Researcher: What is the target, and where does the binder sit?

Modeller: It is a DUF1934 domain-containing protein from Paenibacillus. The site is a surface of strands and adjoining loops, mixing hydrophobic and polar side chains. Every structure and outcome here is computed, and no binding has been measured.

Researcher: The target sequence is: MNHKQHVWIEFDSTQDNEKVSQQMAGEWYIKGKAFYITYEEQTEAGTIRHLLRYEPSELKVMRKGALESEQIYRMHERRQGYYDNRIVKLELQAYTHQLAIRDQYDQVVLGLPSKLPFSLIWEYDLFVGEQATGRFKLRLLLKEATK

The starting minibinder is: MEEELKEELKELLEELEEAAEELEELNKEAAEEMRAAVAKAIVKYIWIRDRPSPKGGSGSGIERLIETLKRILEKMEELIEEFKA

Here is the predicted structure of the unmutated complex.
């Protein structure tokens, strides 16, 4: 049985010159060689369940429900993914320039973080077929939720 | 209506593909640039949808996508006329 910890998530993302910052509640747990982050988003089209799986050198981001998507990120690799929101359906590829965990002292964590808070950071180029469509930079800061 | 916007988007994407095919016969580099613009507009739409949406926001991402795609189609049609002249 995995011990799930309630967390606050601070989400920062950048697409070219556009920045978005958001906060949400979620869960964090370690299982095997990976950690997992889960959270839900309520939209007019329904609930979207988010699952991120991190192990050293690989991040997998999955969405299920009103939106379905999956994308794998590995340093310096162009990896296949998909996106389907029932209006637009795409096959995607992401080439990853950065994937890192940083602890509360802003130092790189080489394995899995053992405690909160920590940041998960990744940066990539996104492709639709042969078309490069933009550079994305994302950061999640996970903190203990007060209970 | 969201369903009406979905139908409009589907029709617009069909028009864009037809225009891109016509443009490609006239100027392959121009067609490639327009196809890239379409891909970037769609990705910007899904990127906006890849985060929790703030409540009470005005306008939908699909409306902005449709507006952007219409401008791209207009540009493609202008280029087609230019290259035929």
């Amino acid at each position: 049985m995995n011990h799930k910890q309630h967390v606050w998530i601070e989400f920062d993302s950048t697409q070219d010159n556009e920045k978005v910052s958001q906060q949400m509640a979620g869960e964090w747990y370690i299982k095997g060689k990976a950690f997992y982050i889960t959270y839900e988003e309520q939209t007019e089209a329904g609930t979207i369940r988010h699952l991120l799986r991190y192990e050293p050198s690989e991040l997998k981001v999955m969405r299920k429900g009103a939106l379905e998507s999956e994308q794998i990120y590995r340093m310096h690799e162009r990896r296949q993914g998909y996106y389907d929101n029932r209006i637009v359906k795409l096959e995607l590829q992401a080439y990853t320039h950065q994937l890192a965990i940083r602890d509360q002292y802003d130092q790189v964590v080489l394995g899995l973080p053992s405690k909160l808070p920590f940041s998960l950071i990744w940066e990539y180029d996104l492709f639709v077929g042969e078309q490069a469509t933009g550079r994305f930079k994302l950061r999640l800061l996970l903190k203990e939720a007060t209970k | 209506m969201e369903e009406e916007l979905k139908e409009e988007l589907k029709e617009l994407l069909e028009e864009l593909e037809e225009a891109a095919e016509e443009l490609e016969e006239l100027n392959k580099e121009a067609a490639e640039e327009m196809r890239a613009a379409v891909a970037k507009a769609i990705v910007k739409y899904i990127w906006i949808r890849d985060r929790p949406s703030p409540k009470g926001g005005s306008g939908s991402g699909i409306e902005r996508l449709i507006e952007t795609l219409k401008r791209i189609l207009e540009k493609m049609e202008e280029l087609i006329e230019e290259f035929k002249a």

How do they meet?

Modeller: Mostly through the binder's second helix. Its I42, V43 and I46 cover target L90, L126, F136 and Y83, and its W47 lies against the strands around target Q15 and V20. The first and third helices reach the target's loop residue I87.

Researcher: What does a first step of D50N and P52K do?

Modeller: It scores level with the start, which remains the working design. At the end of helix 2, neutral N50 gives up the aspartate's salt bridge to target R63 and packing on Y83. In the following loop, K52 loses the proline's contacts with target Q22 and M24. The contacts don't explain why this costs nothing overall.

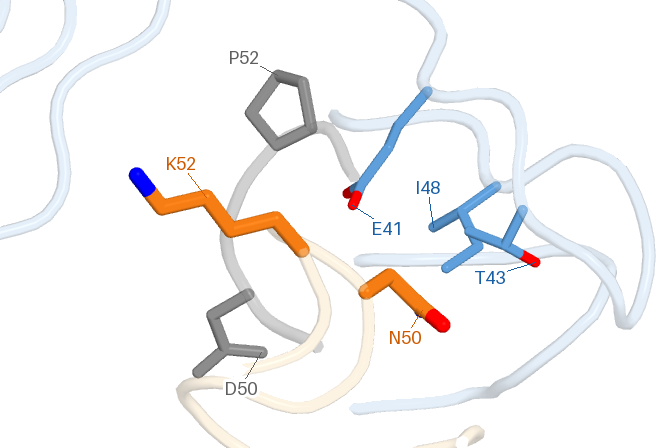
D50N and P52K near target E41, T43 and I48, with the old binder laid onto the new pose, old side chains gray, new ones orange and target residues blue. Here and below, any dashes link polar atoms that lie close in one sampled model; the text counts only contacts that most of the models share.

Researcher: And I46R with P54S?

Modeller: A predicted loss, so both are dropped. Binder I46 packs against target Y83, while loop residue P54 only brushes Q22. The variant cannot be placed reliably. A charge may suit the aromatic patch poorly, but losing the proline could also matter.

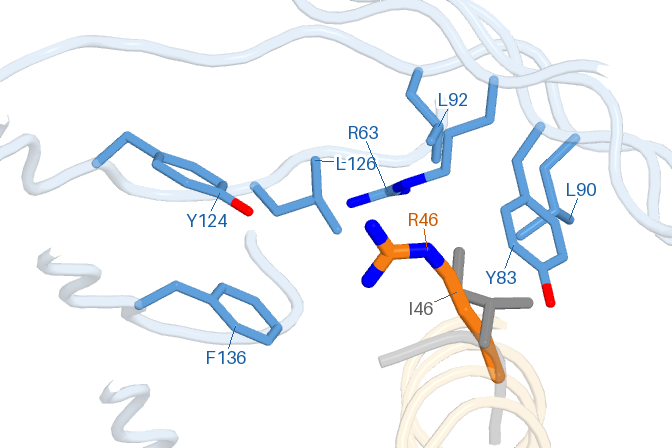
I46R among target R63, Y83, L90, L126 and F136.

Researcher: How about L13R and Y45F?

Modeller: They score above the start and become the working design. In helix 1, R13 grazes target V88, K89 and L90, where leucine makes no stable contact. In helix 2, Y45 only skims the target's loop, whereas F45 packs on I87 and V88. Shedding the hydroxyl plausibly suits those hydrophobic neighbours, though neither mutation is tested alone. Binder R49 also gains target I87 and A36 a backbone hydrogen bond to Q131, while several contacts lapse, including binder K44's salt bridge to E18.

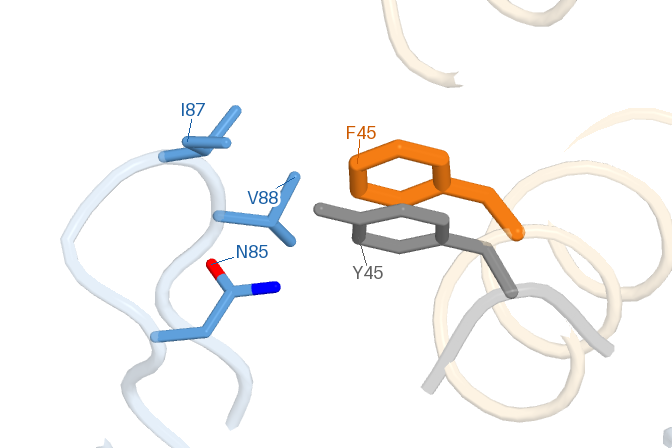
Y45F beside target N85, I87 and V88.

Researcher: What comes of L9M and R35H?

Modeller: A large predicted loss, and neither is kept. Binder L9 lightly touches target I87 and V88, and R35 in helix 2 rests on Q131. Histidine may lack the reach, but the variant's placement is too uncertain to tell.

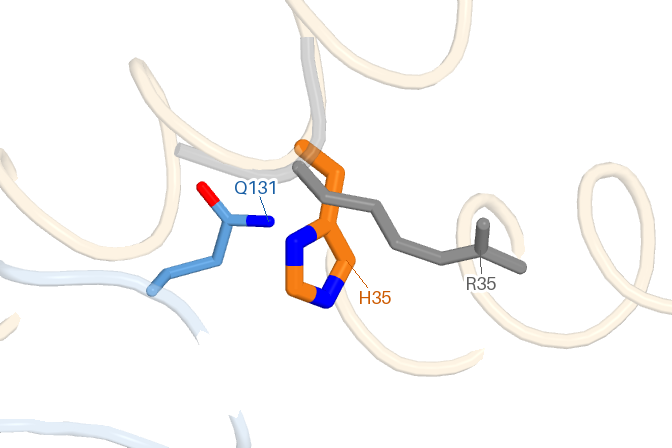
R35H beside target Q131.

Researcher: Next, K44R with P54N?

Modeller: That pair scores far below the working design and is discarded. Neither binder K44 nor P54 holds a lasting contact beforehand, and no dependable pose emerges afterwards, so contacts offer no explanation.

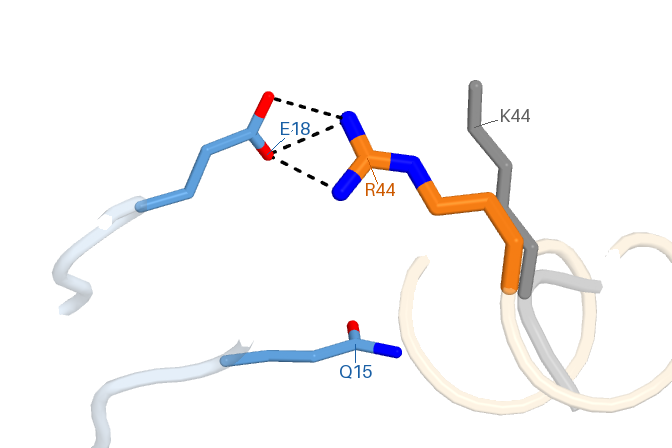
K44R near target Q15 and E18.

Researcher: What about E2D and E32M?

Modeller: The predicted loss is large, so the working design stands. Binder E2 just reaches target I87, and E32 just reaches Q131. One mutation shortens an acid and the other removes a charge. Such faint contacts don't account for the model's failure to settle on a complex.

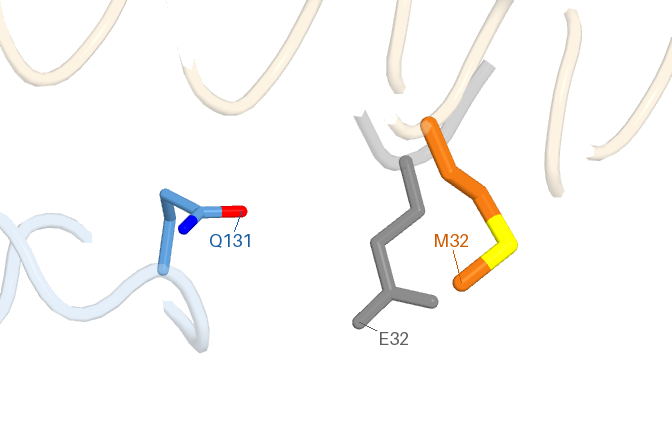
E32M near target Q131.

Researcher: And R35L with K40E?

Modeller: They score far below it and are set aside. Binder R35 and K40 lay long, positive side chains against target Q131 and T133. Removing one charge and reversing the other might disturb that edge of the site, though there is no trustworthy pose to check.

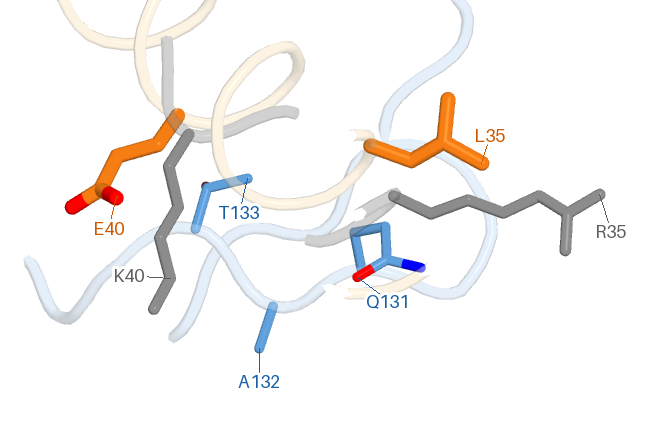
R35L and K40E by target Q131, A132 and T133.

Researcher: How do A39Y and V43Q fare?

Modeller: They bring a large predicted loss and are not adopted. Binder A39 sits against target Q131, and V43 against L126 and T133. The new arrangement is unresolved, but added bulk and a polar amide beside a leucine could each spoil the fit.

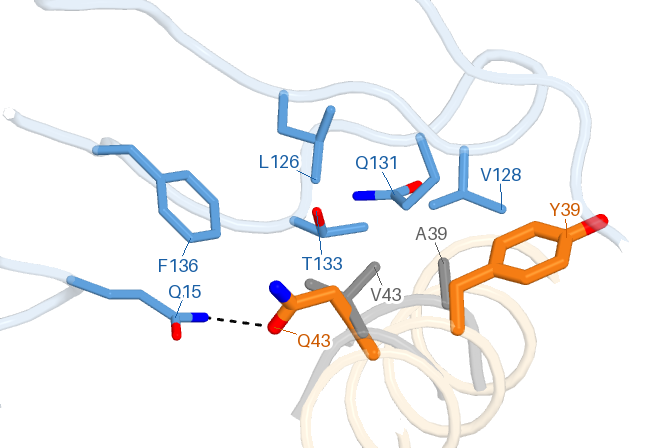
A39Y and V43Q among target L126, V128, Q131, T133 and F136.

Researcher: What happens with L9I and R13D?

Modeller: This step also scores far below the working design, which keeps L9 and R13. Both lie at the fringe of the target's I87 to L90 stretch. Aspartate and isoleucine favor helices less than the residues they replace, which might matter, but no convincing pose shows what changes.

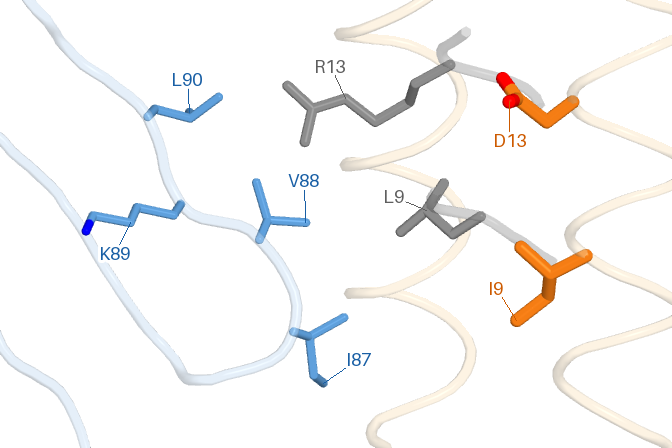
L9I and R13D near target I87 to L90, with the variant laid onto the earlier design's pose.

Researcher: And K6Y plus A36T?

Modeller: Another large predicted loss, so neither stays. Binder K6 hydrogen-bonds to the backbone of target R86 and packs on I87, while A36 bonds through its backbone to Q131. Tyrosine lacks lysine's flexible amine, and threonine could crowd the approach to Q131. Both ideas are tentative, since the binder's position becomes uncertain.

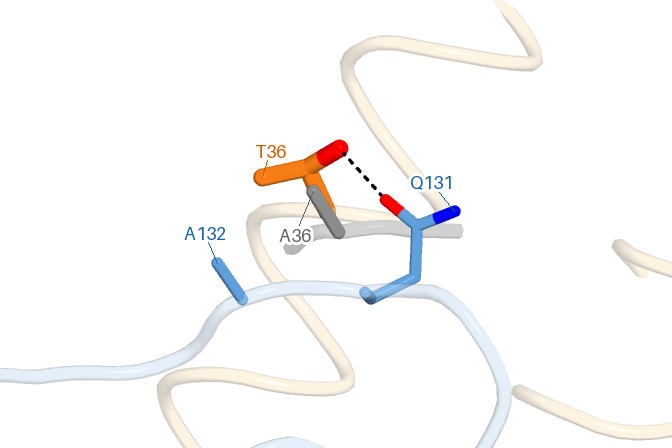
A36T beside target Q131 and A132.

Researcher: What of L9R with A36V?

Modeller: The pair scores far below the working design and is left behind, again without a reliable pose. Binder position 9 gains a charge near hydrophobic target I87 and V88. Valine, like threonine, branches close to the backbone, so position 36 may prefer something small, though both variants carry a second mutation.

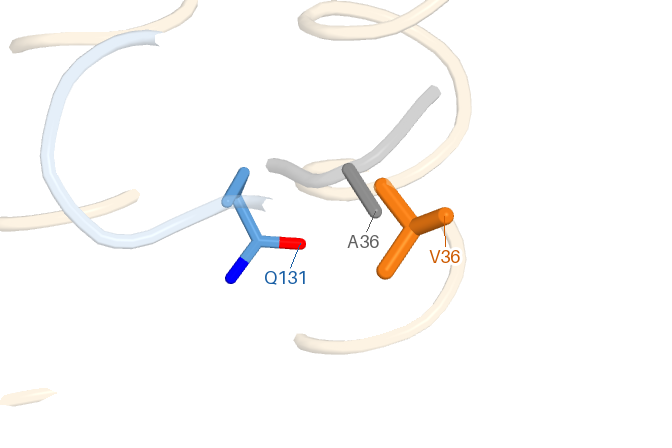
A36V beside target Q131.

Researcher: How do I46F and W47F compare?

Modeller: They score below the working design and are dropped. Binder F46 keeps target Y83 and adds N85 and V88, while F47 trades tryptophan's Q15 and F136 for Y83 and L126. Binder F45 and R49 lose their packing on target I87. The new rings seem to shift the helix at the expense of existing contacts.

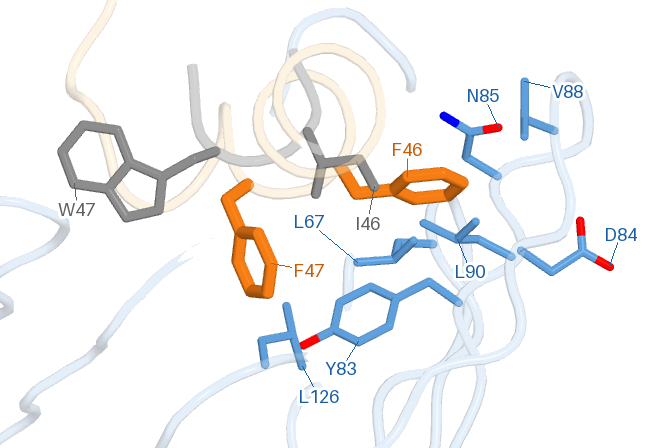
I46F and W47F among target Y83, N85, V88, L90 and L126.

Researcher: And K44R with G56N?

Modeller: A predicted gain, and both enter the working design. Where lysine has no steady partner, binder R44 hydrogen-bonds to target Q15 and forms a salt bridge with E18, as its broad guanidinium group is well suited to do. Loop position 56 makes no stable contact either way. The contacts point to arginine, without isolating it. Its earlier poor showing with P54N suggests that the accompanying loop mutation matters.

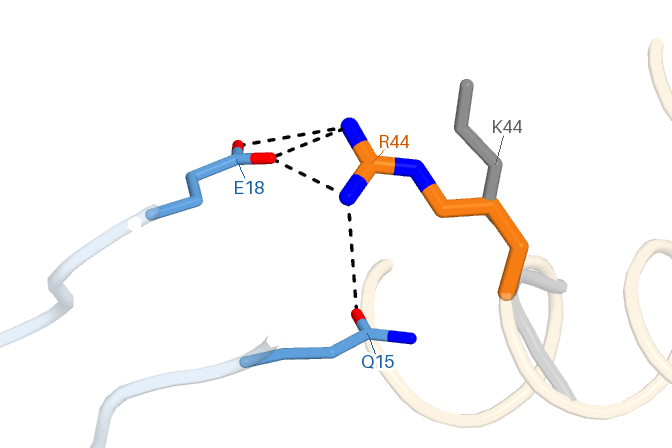
K44R with target Q15 and E18.

Researcher: What do E32Q and A39Y give?

Modeller: A predicted loss, so they aren't carried forward. Binder Q32 skims target Q131 just as glutamate does. Binder Y39 adds packing on V128, but A36 exchanges its backbone hydrogen bond to Q131 for simple packing. The ring may be nudging the helix out of place.

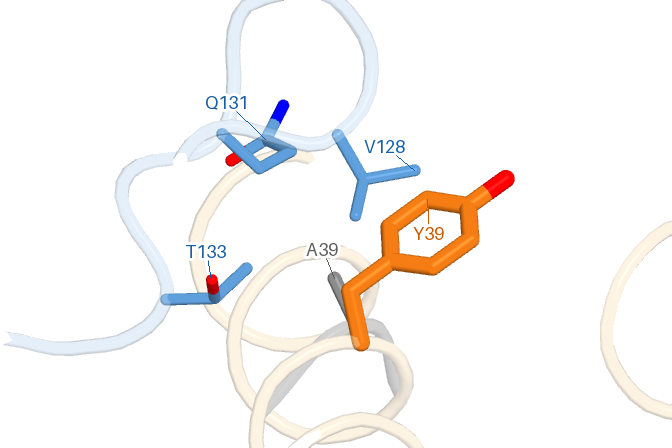
A39Y beside target V128, Q131 and T133.

Researcher: And E32Q with I46A?

Modeller: This scores below the working design too, and is discarded. Binder A46 still packs on target Y83 and adds a backbone hydrogen bond to it. Binder I42 gains target V88 and D50 gains L67, but R51 loses its salt bridge to E18 and P52 its contact with V20. Alanine may underfill the space, though E32Q could contribute.

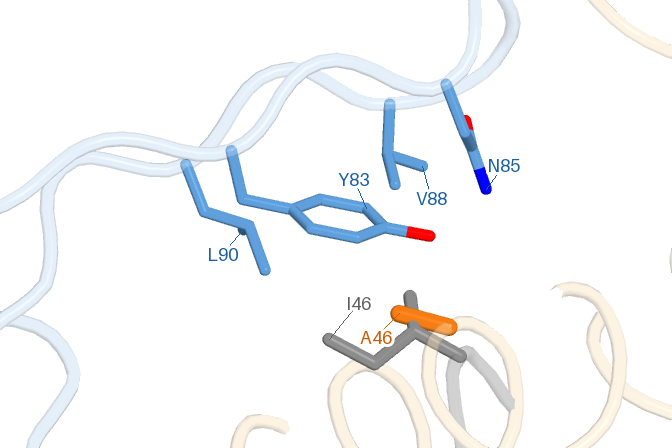
I46A among target Y83, N85, V88 and L90.

Researcher: How about R51T with P52K?

Modeller: They score above the working design and are carried forward. Binder T51 keeps target V20 but gives up the salt bridge to E18, and K52 loses the proline's packing on V20 and Q22. Meanwhile binder W47 gains a hydrogen bond to target S13, and A39 packs on V128. A smaller residue and a freer loop may let the helix seat better. P52K brings no gain alongside D50N, so it cannot simply take the credit.

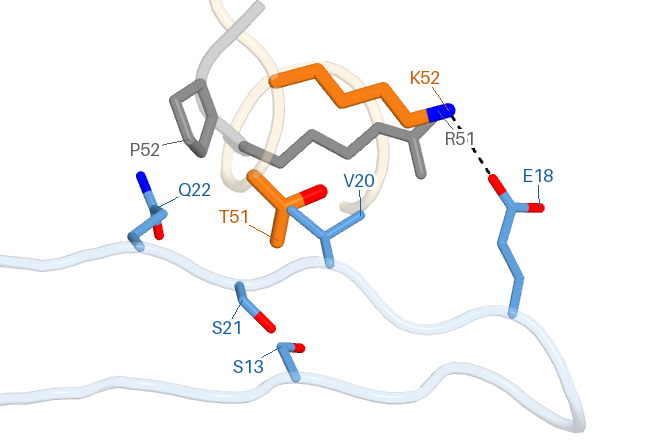
R51T and P52K near target S13, E18, V20 and Q22.

Researcher: What about I46A with G57I?

Modeller: The predicted loss is large, and both are rejected. Binder A46 still meets target Y83, but A39 loses V128. Loop position 57 has no steady contact before or after. Alanine may again be too small, or the loop may need glycine's flexibility; the contacts don't explain so steep a drop.

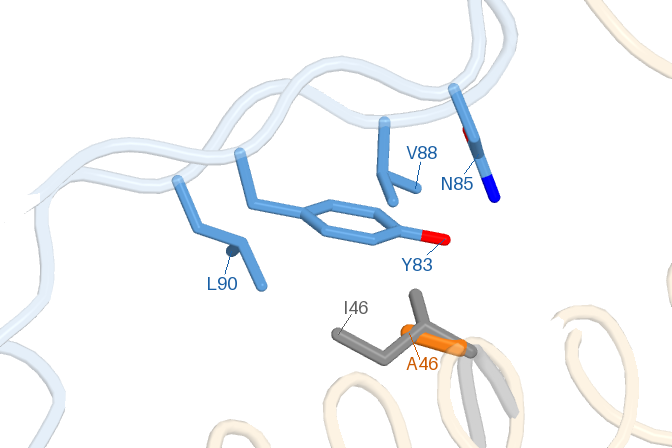
I46A beside target Y83, N85, V88 and L90.

Researcher: Which design is best overall?

Modeller: The one carrying L13R, K44R, Y45F, R51T, P52K and G56N. It scores far above the start, with a confidently predicted interface.

Its sequence is: MEEELKEELKELREELEEAAEELEELNKEAAEEMRAAVAKAIVRFIWIRDTKSPKNGSGSGIERLIETLKRILEKMEELIEEFKA

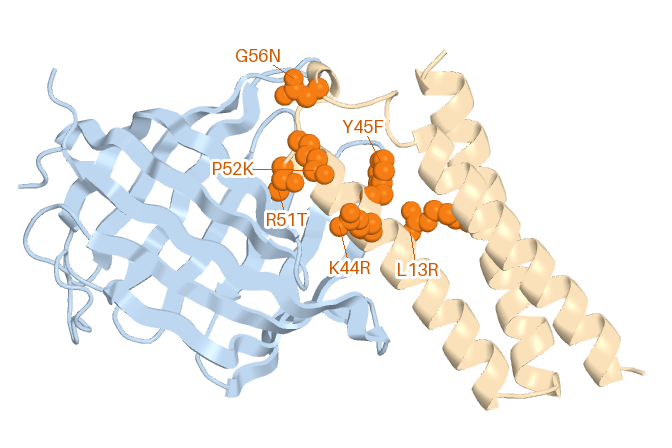
The final complex, with the target pale blue, the binder pale orange and side chains that differ from the start as orange spheres.

Researcher: So what does this target want from a binder?

Modeller: The predictions favor a helix with a hydrophobic centre: binder I42 on target V88 and L90, V43 on L126 and F136, and mid-sized I46 on Y83. Binder W47 spans target T14, Q15, V20 and F136 and hydrogen-bonds to S13. Binder F45, with K6, R49 and I62, surrounds target I87.

At the edges they favor binder R44 facing target Q15 and E18, compact T51 on V20, small A36 and A39 near Q131, and long, basic R35 and K40 on Q131 and T133. Binder D50 pairs with target R63, though one variant loses that bridge at no net cost.

They disfavor variants with polar residues at binder 43 or 46, alanine or phenylalanine at 46, a smaller ring at 47, extra bulk at 36 or 39, or replacements for L9 or P54. Because every step pairs two mutations, these preferences remain inferences.